# Nanobody variants against a Parcubacteria plasmid stabilization protein

The starting design is a 125-residue nanobody (VHH) with no well-defined position on its target, a plasmid stabilization protein from the Parcubacteria group. All structures, and the effect of every sequence change, are inferred by computation rather than measured.

Target sequence: MYTILQTSSARRQYKKLPRDVAENVAKLFTGEFAEDPFSSTLDIVKLKVPISGYRIRAGDYRILYTVEKKQITVYSIKHRKDAYRR

Starting nanobody: QVQLVESGGGSVQAGGSLRLSCAASGSPLSSYDVGWFRQAPGKEREGVAALFRDFGLTYYANSVKGRFTVSLDNAKNTVYLQMNSLKPEDTALYYCAATEKNIVGGAPPELWDYWGQGTQVTVSA

Backbone model:
Amino acid sequence: MYTILQTSSARRQYKKLPRDVAENVAKLFTGEFAEDPFSSTLDIVKLKVPISGYRIRAGDYRILYTVEKKQITVYSIKHRKDAYRR
Amino acid sequence: QVQLVESGGGSVQAGGSLRLSCAASGSPLSSYDVGWFRQAPGKEREGVAALFRDFGLTYYANSVKGRFTVSLDNAKNTVYLQMNSLKPEDTALYYCAATEKNIVGGAPPELWDYWGQGTQVTVSA
């Protein structure tokens, strides 16, 4: 079981989410993602930067995180429109 | 700084129910993530249930889902663990804990800052 922590920035982003989105994100944190953040059943993409960085999709939102040993650190939760690229 | 005192442990037959209480003093529990942990003889301490303050959500270990419910009474500054359909394998020393960290998933004991002394739960077949 992985421990999931949030940066202060991600915590602030989480608190601004619509309630239904926040509930779906929290189900992710308490479910299969916490057991295996690399599971093939999850919509996960390995990022080039940061080196241990990943993205998982939660509806129209993207959750960016890093993995170090048995710890996941969520550093960004953004709507897909804001997640790019500029 | 918060101090935690558990109560409500005891002996019960399999299938029975118990409610554990954890009274807090010094600080409001609403400022913490709060959780219940247990340690059976010969095993490591494990997270049983947690209530995350910023999300309004609960965590439950797979072995207790559907049987245990964690809740917080802010007016009494007390967190509860309602344990139903108890099994002999639920026998353990149960601890209440609180943390100021930003934990949003999992209940690893090493990240929890404040602990009670524990209350024994014994479930006989």

Residues are numbered sequentially along each chain, without an antibody numbering scheme. Every substitution is in the binder. Each variant is made from and compared with the reference, meaning the best design up to that point.

Variant 1. The complex with the binder bearing Leu111Pro, in CDR3, is likely looser than with the reference. Proline removes a backbone NH and restricts the loop's shape, but neither design is placed reliably on the target, so no contact accounts for the drop. Leu111 stays.

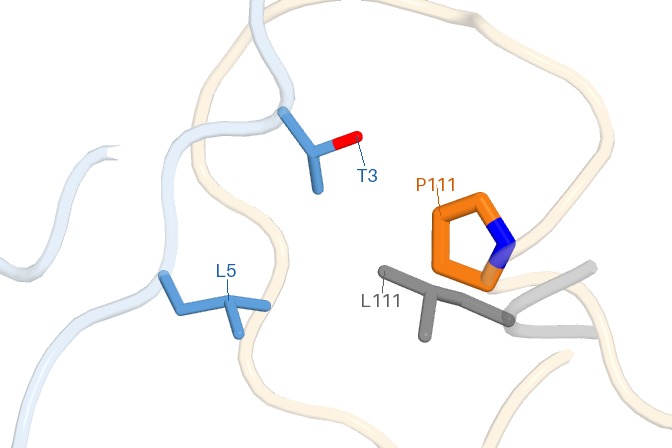
Leu111Pro with target Thr3 and Leu5; in all close-ups the old side chain is gray, the new one orange and the target's residues blue. The close-ups each come from a single predicted structure, whose polar contacts are dashed; only those that persist from model to model count as bonds in the text.

Variant 2. The binder with Leu57Pro in CDR2 and Val104His in CDR3 is predicted to underperform the reference. Two aliphatic side chains give way to a rigid ring and a polar one. The binder's position remains uncertain, and the two effects cannot be separated. Neither substitution is kept.

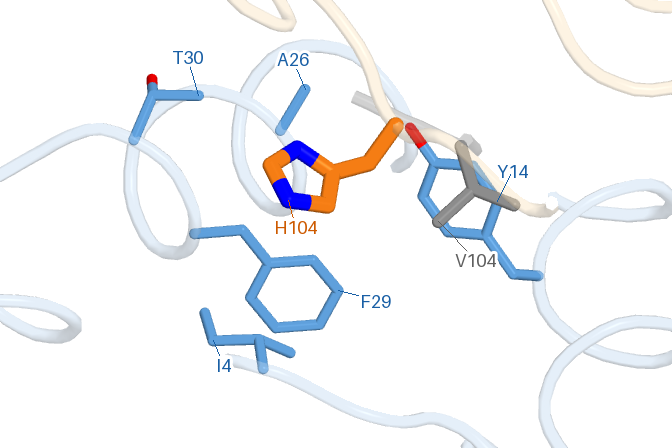
Val104His with target Ile4, Tyr14, Ala26, Phe29 and Thr30, the old binder overlaid on the new pose.

Variant 3. The Arg53Tyr and Asn102Trp variant is expected to show weaker binding than the reference. Large aromatic rings, here added to CDR2 and CDR3, can bury a lot of surface if the target has room for them. No dependable binding mode emerges, however, and both are dropped.

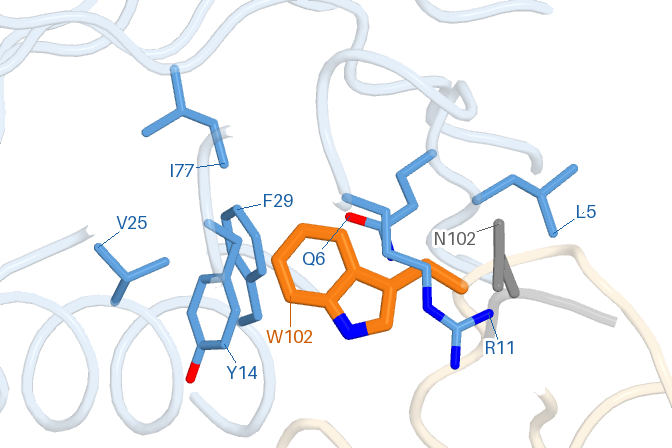
Asn102Trp with target Leu5, Gln6, Arg11, Tyr14 and Phe29.

Variant 4. Versus the reference, the Asp54Ser and Leu57Ile variant is probably the weaker binder. CDR2 loses a negative charge and gains a side chain that branches closer to the backbone. With no settled interface to inspect, the cause is open. The starting design remains the reference.

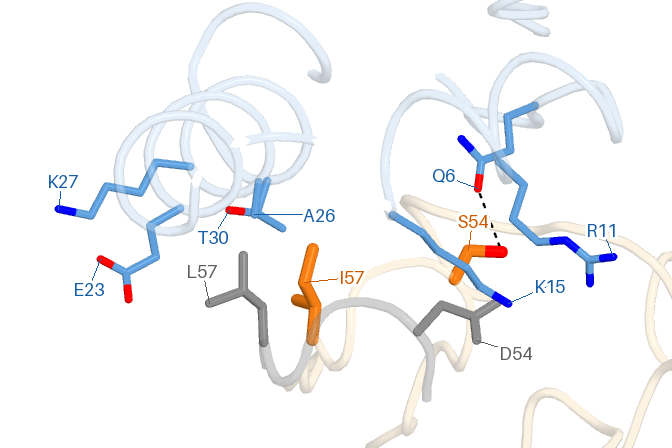
Asp54Ser and Leu57Ile with target Gln6, Arg11, Lys15, Ala26 and Thr30.

Variant 5. With Val104Ile in CDR3, the complex is likely about as tight as with the reference. The side chain grows by one carbon and stays branched and hydrophobic. This small change leaves the docking unresolved and is not carried forward.

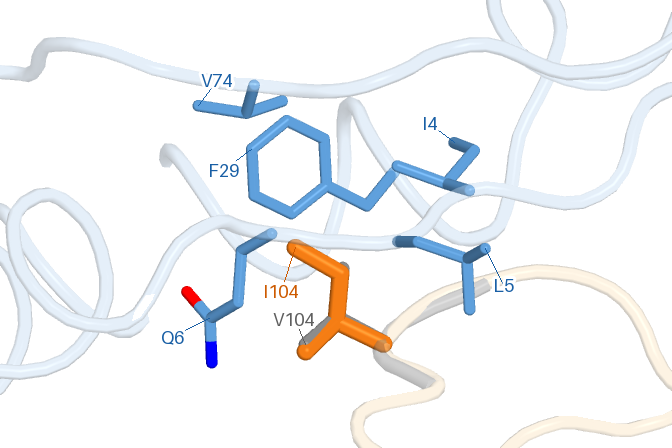
Val104Ile with target Ile4, Leu5, Gln6 and Phe29.

Variant 6. The binder with Lys101Arg and Gly105Asn, both in CDR3, is predicted to outbind the reference. It also takes up a defined position on the target. Binder Asn105 lies against target Ile4, forms a main-chain hydrogen bond with it and makes another hydrogen bond to the backbone of target Phe29. Binder Arg101 has no persistent contact. Replacing a flexible glycine may help CDR3 line up along the target's first strand, but the substitutions come together and neither can take sole credit. Both enter the new reference.

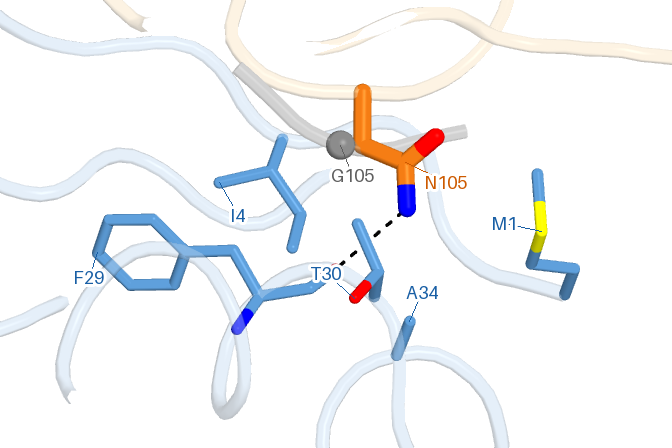
Gly105Asn with target Met1, Ile4, Phe29, Thr30 and Ala34.

Variant 7. The Asp54Trp variant is predicted to bind more weakly than the reference. In CDR2, Asp54 rests against target Arg11 and forms salt bridges with Arg11 and Lys15. With tryptophan, the binder no longer docks reliably. A bulky neutral ring is probably a poor substitute for a small acid beside this basic patch, and Asp54 stays.

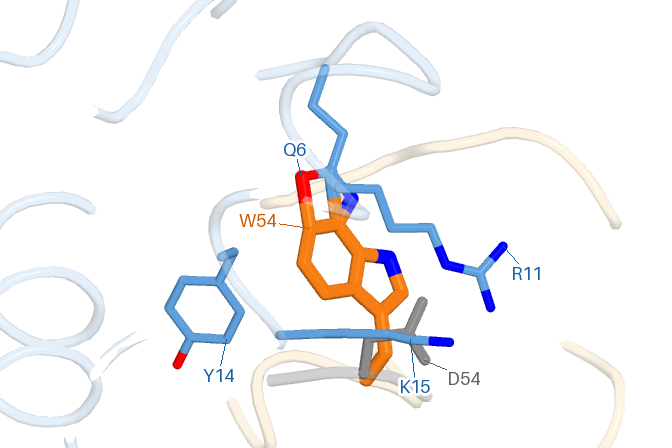
Asp54Trp with target Gln6, Arg11, Tyr14 and Lys15.

Variant 8. Against the reference, the Arg53Ser and Leu57Met variant is probably the weaker binder. Binder Arg53 sits near the like charge of target Arg11, while binder Leu57 covers Ala26 and Thr30 on a target helix. Serine should relieve any repulsion, yet the pose becomes uncertain. Arginine may support CDR2, or flexible methionine may fit the helix less well; this pair cannot distinguish the two. Neither is kept.

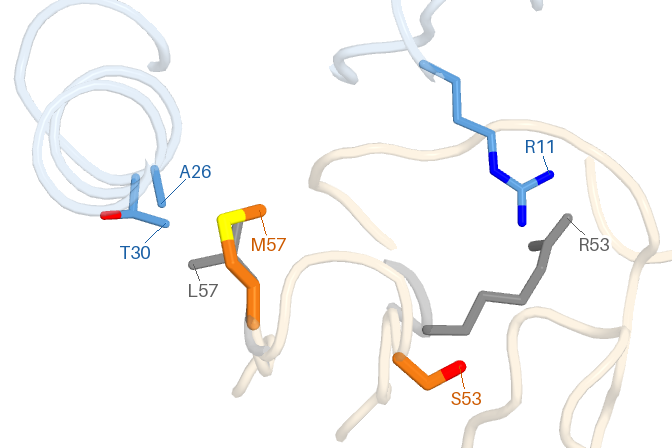
Arg53Ser and Leu57Met with target Arg11, Ala26 and Thr30.

Variant 9. The complex with the binder bearing Leu111Gln is likely far looser than with the reference. Binder Leu111 meets Leu5 on the target's first strand, and with glutamine there is no trustworthy pose. A polar amide probably cannot replace this hydrophobic contact, and may also unsettle CDR3 itself. Leu111 is retained.

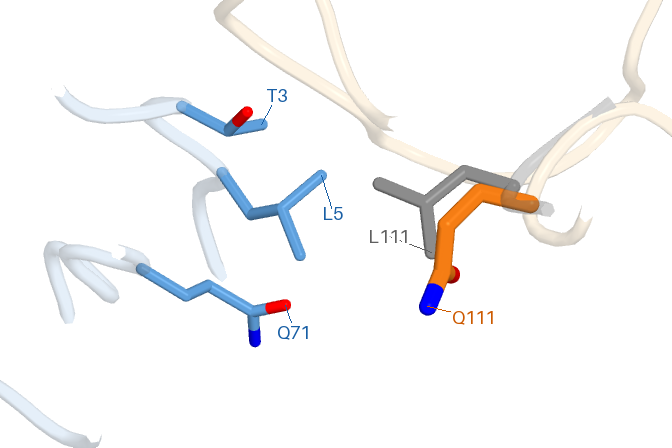
Leu111Gln with target Thr3, Leu5 and Gln71, the variant overlaid on the earlier design's pose.

Variant 10. The binder with Phe55Tyr and Asn105Asp is predicted to underperform the reference by a wide margin. In the reference, CDR2's Phe55 nestles among target Gln6, Tyr14 and Phe29, and Asn105 bonds to the backbone of Ile4 and Phe29. The variant adds a hydroxyl at one site and a negative charge at the other, and loses its defined placement. This result alone cannot say which is responsible, and the pair is set aside.

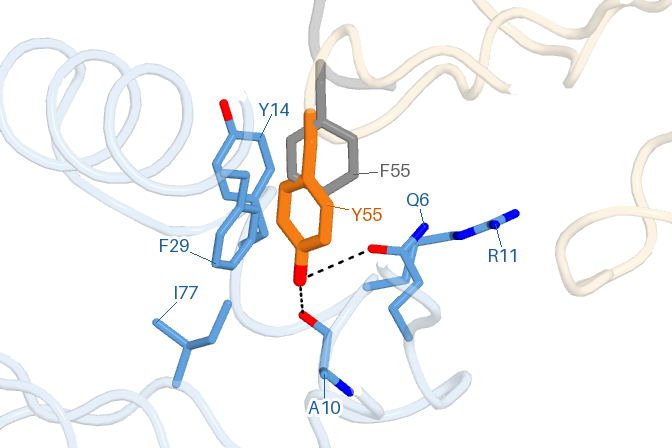
Phe55Tyr with target Gln6, Arg11, Tyr14, Phe29 and Ile77.

Variant 11. The Asn105Ser and Leu111Ser variant is expected to show much weaker binding than the reference. Serine offers less surface to target Ile4 at binder position 105 and no hydrophobic partner for target Leu5 at 111. The binder's location is again unclear. The loss agrees with that of Leu111Gln, so the separate cost of Asn105Ser is unknown. Both are discarded.

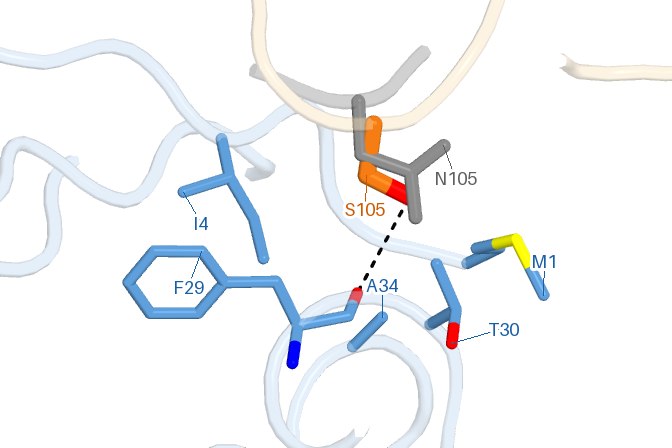
Asn105Ser with target Met1, Ile4, Phe29, Thr30 and Ala34.

Variant 12. Versus the reference, the Ile103Thr variant is probably the weaker binder. Ile103 is another CDR3 side chain lying against target Leu5, and with threonine no firm pose remains. Threonine keeps the branching that suits an extended backbone, but it is smaller and polar, so it likely covers the leucine less well. Ile103 stays.

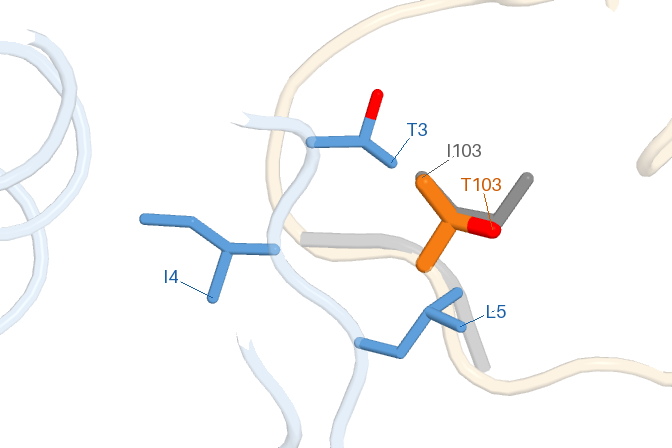
Ile103Thr with target Thr3, Ile4 and Leu5.

Variant 13. With Ile103Trp, the complex is likely far looser than with the reference. The isoleucine's contact with target Leu5 gives way to an unresolved interface. Tryptophan has ample nonpolar surface, so shape seems to matter too: its broad ring may not fit where CDR3 runs close to the strand. The reference is unchanged.

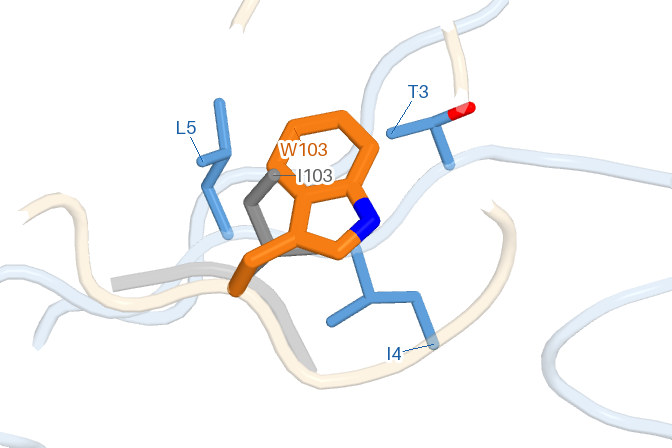
Ile103Trp with target Thr3, Ile4 and Leu5.

Variant 14. The binder with Asn102Phe is predicted to roughly match the reference. This CDR3 residue keeps its main-chain hydrogen bond to target Gln6, while its packing moves from Gln6 to Ser8 and Arg11 on the adjacent helix. The backbone bond may be what counts most here, with one side-chain contact traded evenly for another. Asn102 is retained.

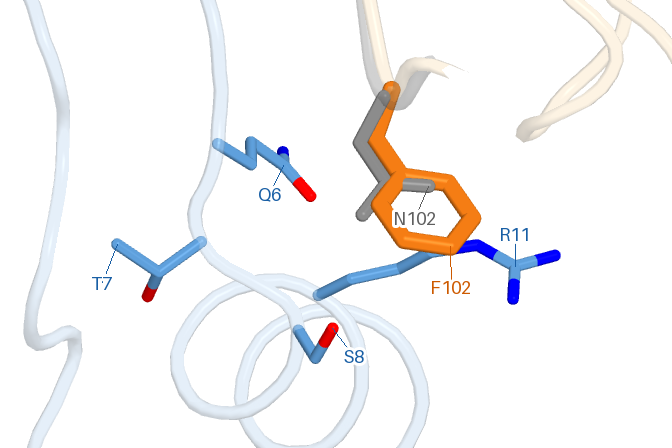
Asn102Phe with target Gln6, Thr7, Ser8 and Arg11.

Variant 15. The Leu57Val and Asn105Ile variant is expected to bind on par with the reference. The shorter Val57 still reaches target Thr30 but loses Ala26. Binder Ile105 keeps the packing and main-chain bond with target Ile4, gives up the hydrogen bond to Phe29 and gains contact with Thr30. The Phe29 bond thus appears replaceable, at least in this combination, where gains and losses may cancel. Neither substitution is adopted.

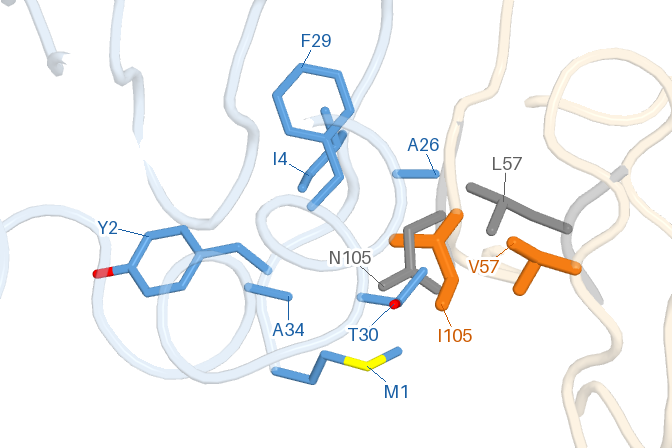
Leu57Val and Asn105Ile with target Ile4, Ala26, Phe29 and Thr30.

Variant 16. Compared with the reference, the Asp54Glu and Ile103Val variant is probably the weaker binder. Both changes are conservative, yet the docking becomes unreliable. Glutamate extends the acid that pairs with target Arg11 and Lys15 by one carbon, and valine shortens the side chain on target Leu5 by one. Either site may need an exact reach, and both substitutions are dropped.

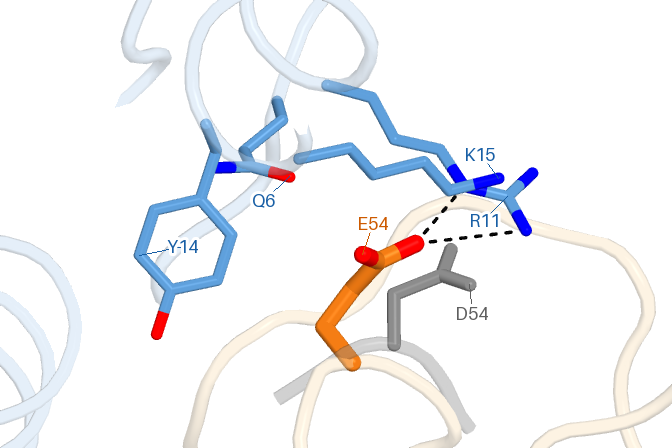
Asp54Glu with target Gln6, Arg11, Tyr14 and Lys15.

Variant 17. The complex with the binder bearing Phe55Tyr alone is likely far tighter than with the reference. The ring keeps its contacts with target Gln6, Tyr14 and Phe29, and adds Ala26 and a hydrogen bond to Gln6. Binder Asn105 also comes into contact with target Met1. Tyrosine plausibly suits a site that is largely nonpolar but offers one polar partner. The result points to Asn105Asp as the liability in variant 10, perhaps because it puts a charge beside Ile4 and the Phe29 backbone. Phe55Tyr joins the reference.

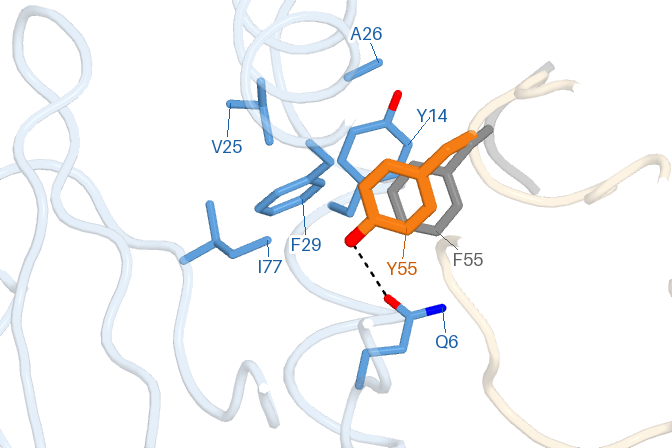
Phe55Tyr with target Gln6, Tyr14, Ala26, Phe29 and Ile77.

Variant 18. The binder with Glu100Lys is expected to perform about as well as the reference. Neither side chain at this CDR3 position touches the target consistently, which may be why even a charge reversal has so little effect. Glu100 stays.

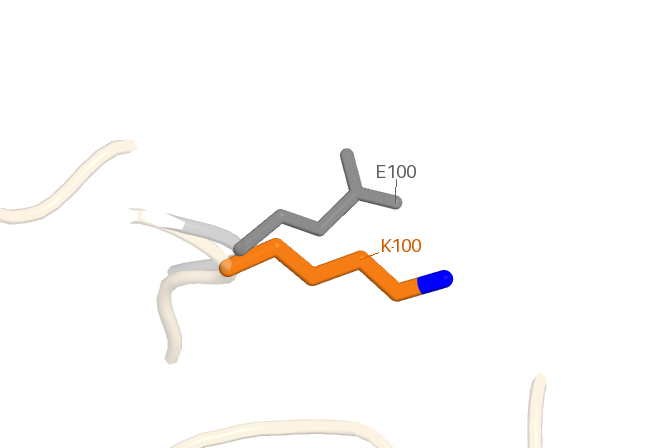
Glu100Lys, with no target residue near enough to be drawn.

Variant 19. The Asp33Asn variant is predicted to show stronger binding than the reference. This CDR1 residue has no lasting contact with the target before or after, so the contacts do not explain the gain. Removing a charge while keeping the shape might help the neighboring loops settle, but that is conjecture. Asp33Asn is kept.

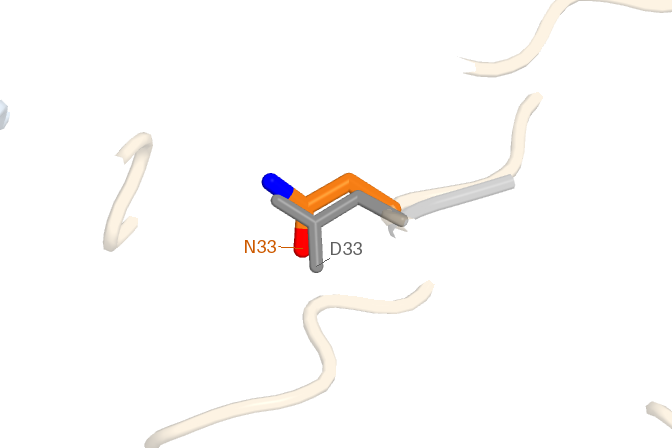
Asp33Asn, with no target residue near enough to be drawn.

The best design overall is variant 19, which carries Asp33Asn, Phe55Tyr, Lys101Arg and Gly105Asn. It is predicted to bind far better than the starting design, and its modelled interface is well defined.

Final nanobody: QVQLVESGGGSVQAGGSLRLSCAASGSPLSSYNVGWFRQAPGKEREGVAALFRDYGLTYYANSVKGRFTVSLDNAKNTVYLQMNSLKPEDTALYYCAATERNIVNGAPPELWDYWGQGTQVTVSA

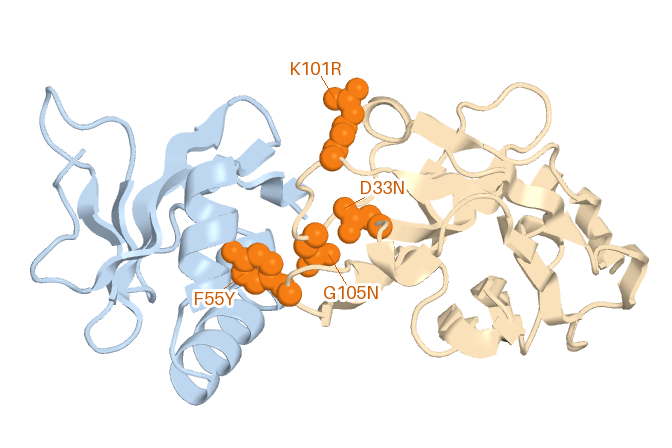
The whole final complex, with the target in pale blue, the binder in pale orange and the side chains that differ from the start as orange spheres.

On this target, the predictions favor a CDR3 that runs along the first strand and bonds to it through the backbone. Binder Asn102 pairs with target Gln6, and Val104 and Asn105 with Ile4. Hydrophobic side chains fill in around these bonds: Ile103 on target Leu5, Val104 on Ile4, Gln6 and Phe29, and Pro108 on Thr3. Position 103 does best with isoleucine, and position 111 with leucine, although its Leu5 contact is not among those of the final model. Position 102 accepts asparagine or phenylalanine. Position 105 appears to need a neutral side chain large enough to cover Ile4, either asparagine or, as tried alongside Leu57Val, isoleucine.

In CDR2, the predictions favor tyrosine at 55, which sits among target Tyr14, Ala26 and Phe29 and hydrogen-bonds to Gln6. They also favor aspartate at 54, which in the final model keeps its salt bridge to Arg11 and bonds to Gln6, though it no longer pairs with Lys15. Binder Leu57 supplies an aliphatic contact with target Ala26 and Thr30, and Tyr59 lies against Met1. Away from the target, asparagine is preferred to aspartate at binder position 33.

The changes to avoid, by these predictions, are polar residues or proline at 111, a polar or bulky residue at 103, tryptophan at 54 and, most likely, a negative charge at 105. Binder Arg53 is best left in place despite its closeness to target Arg11, since both paired changes that remove it are predicted to weaken binding.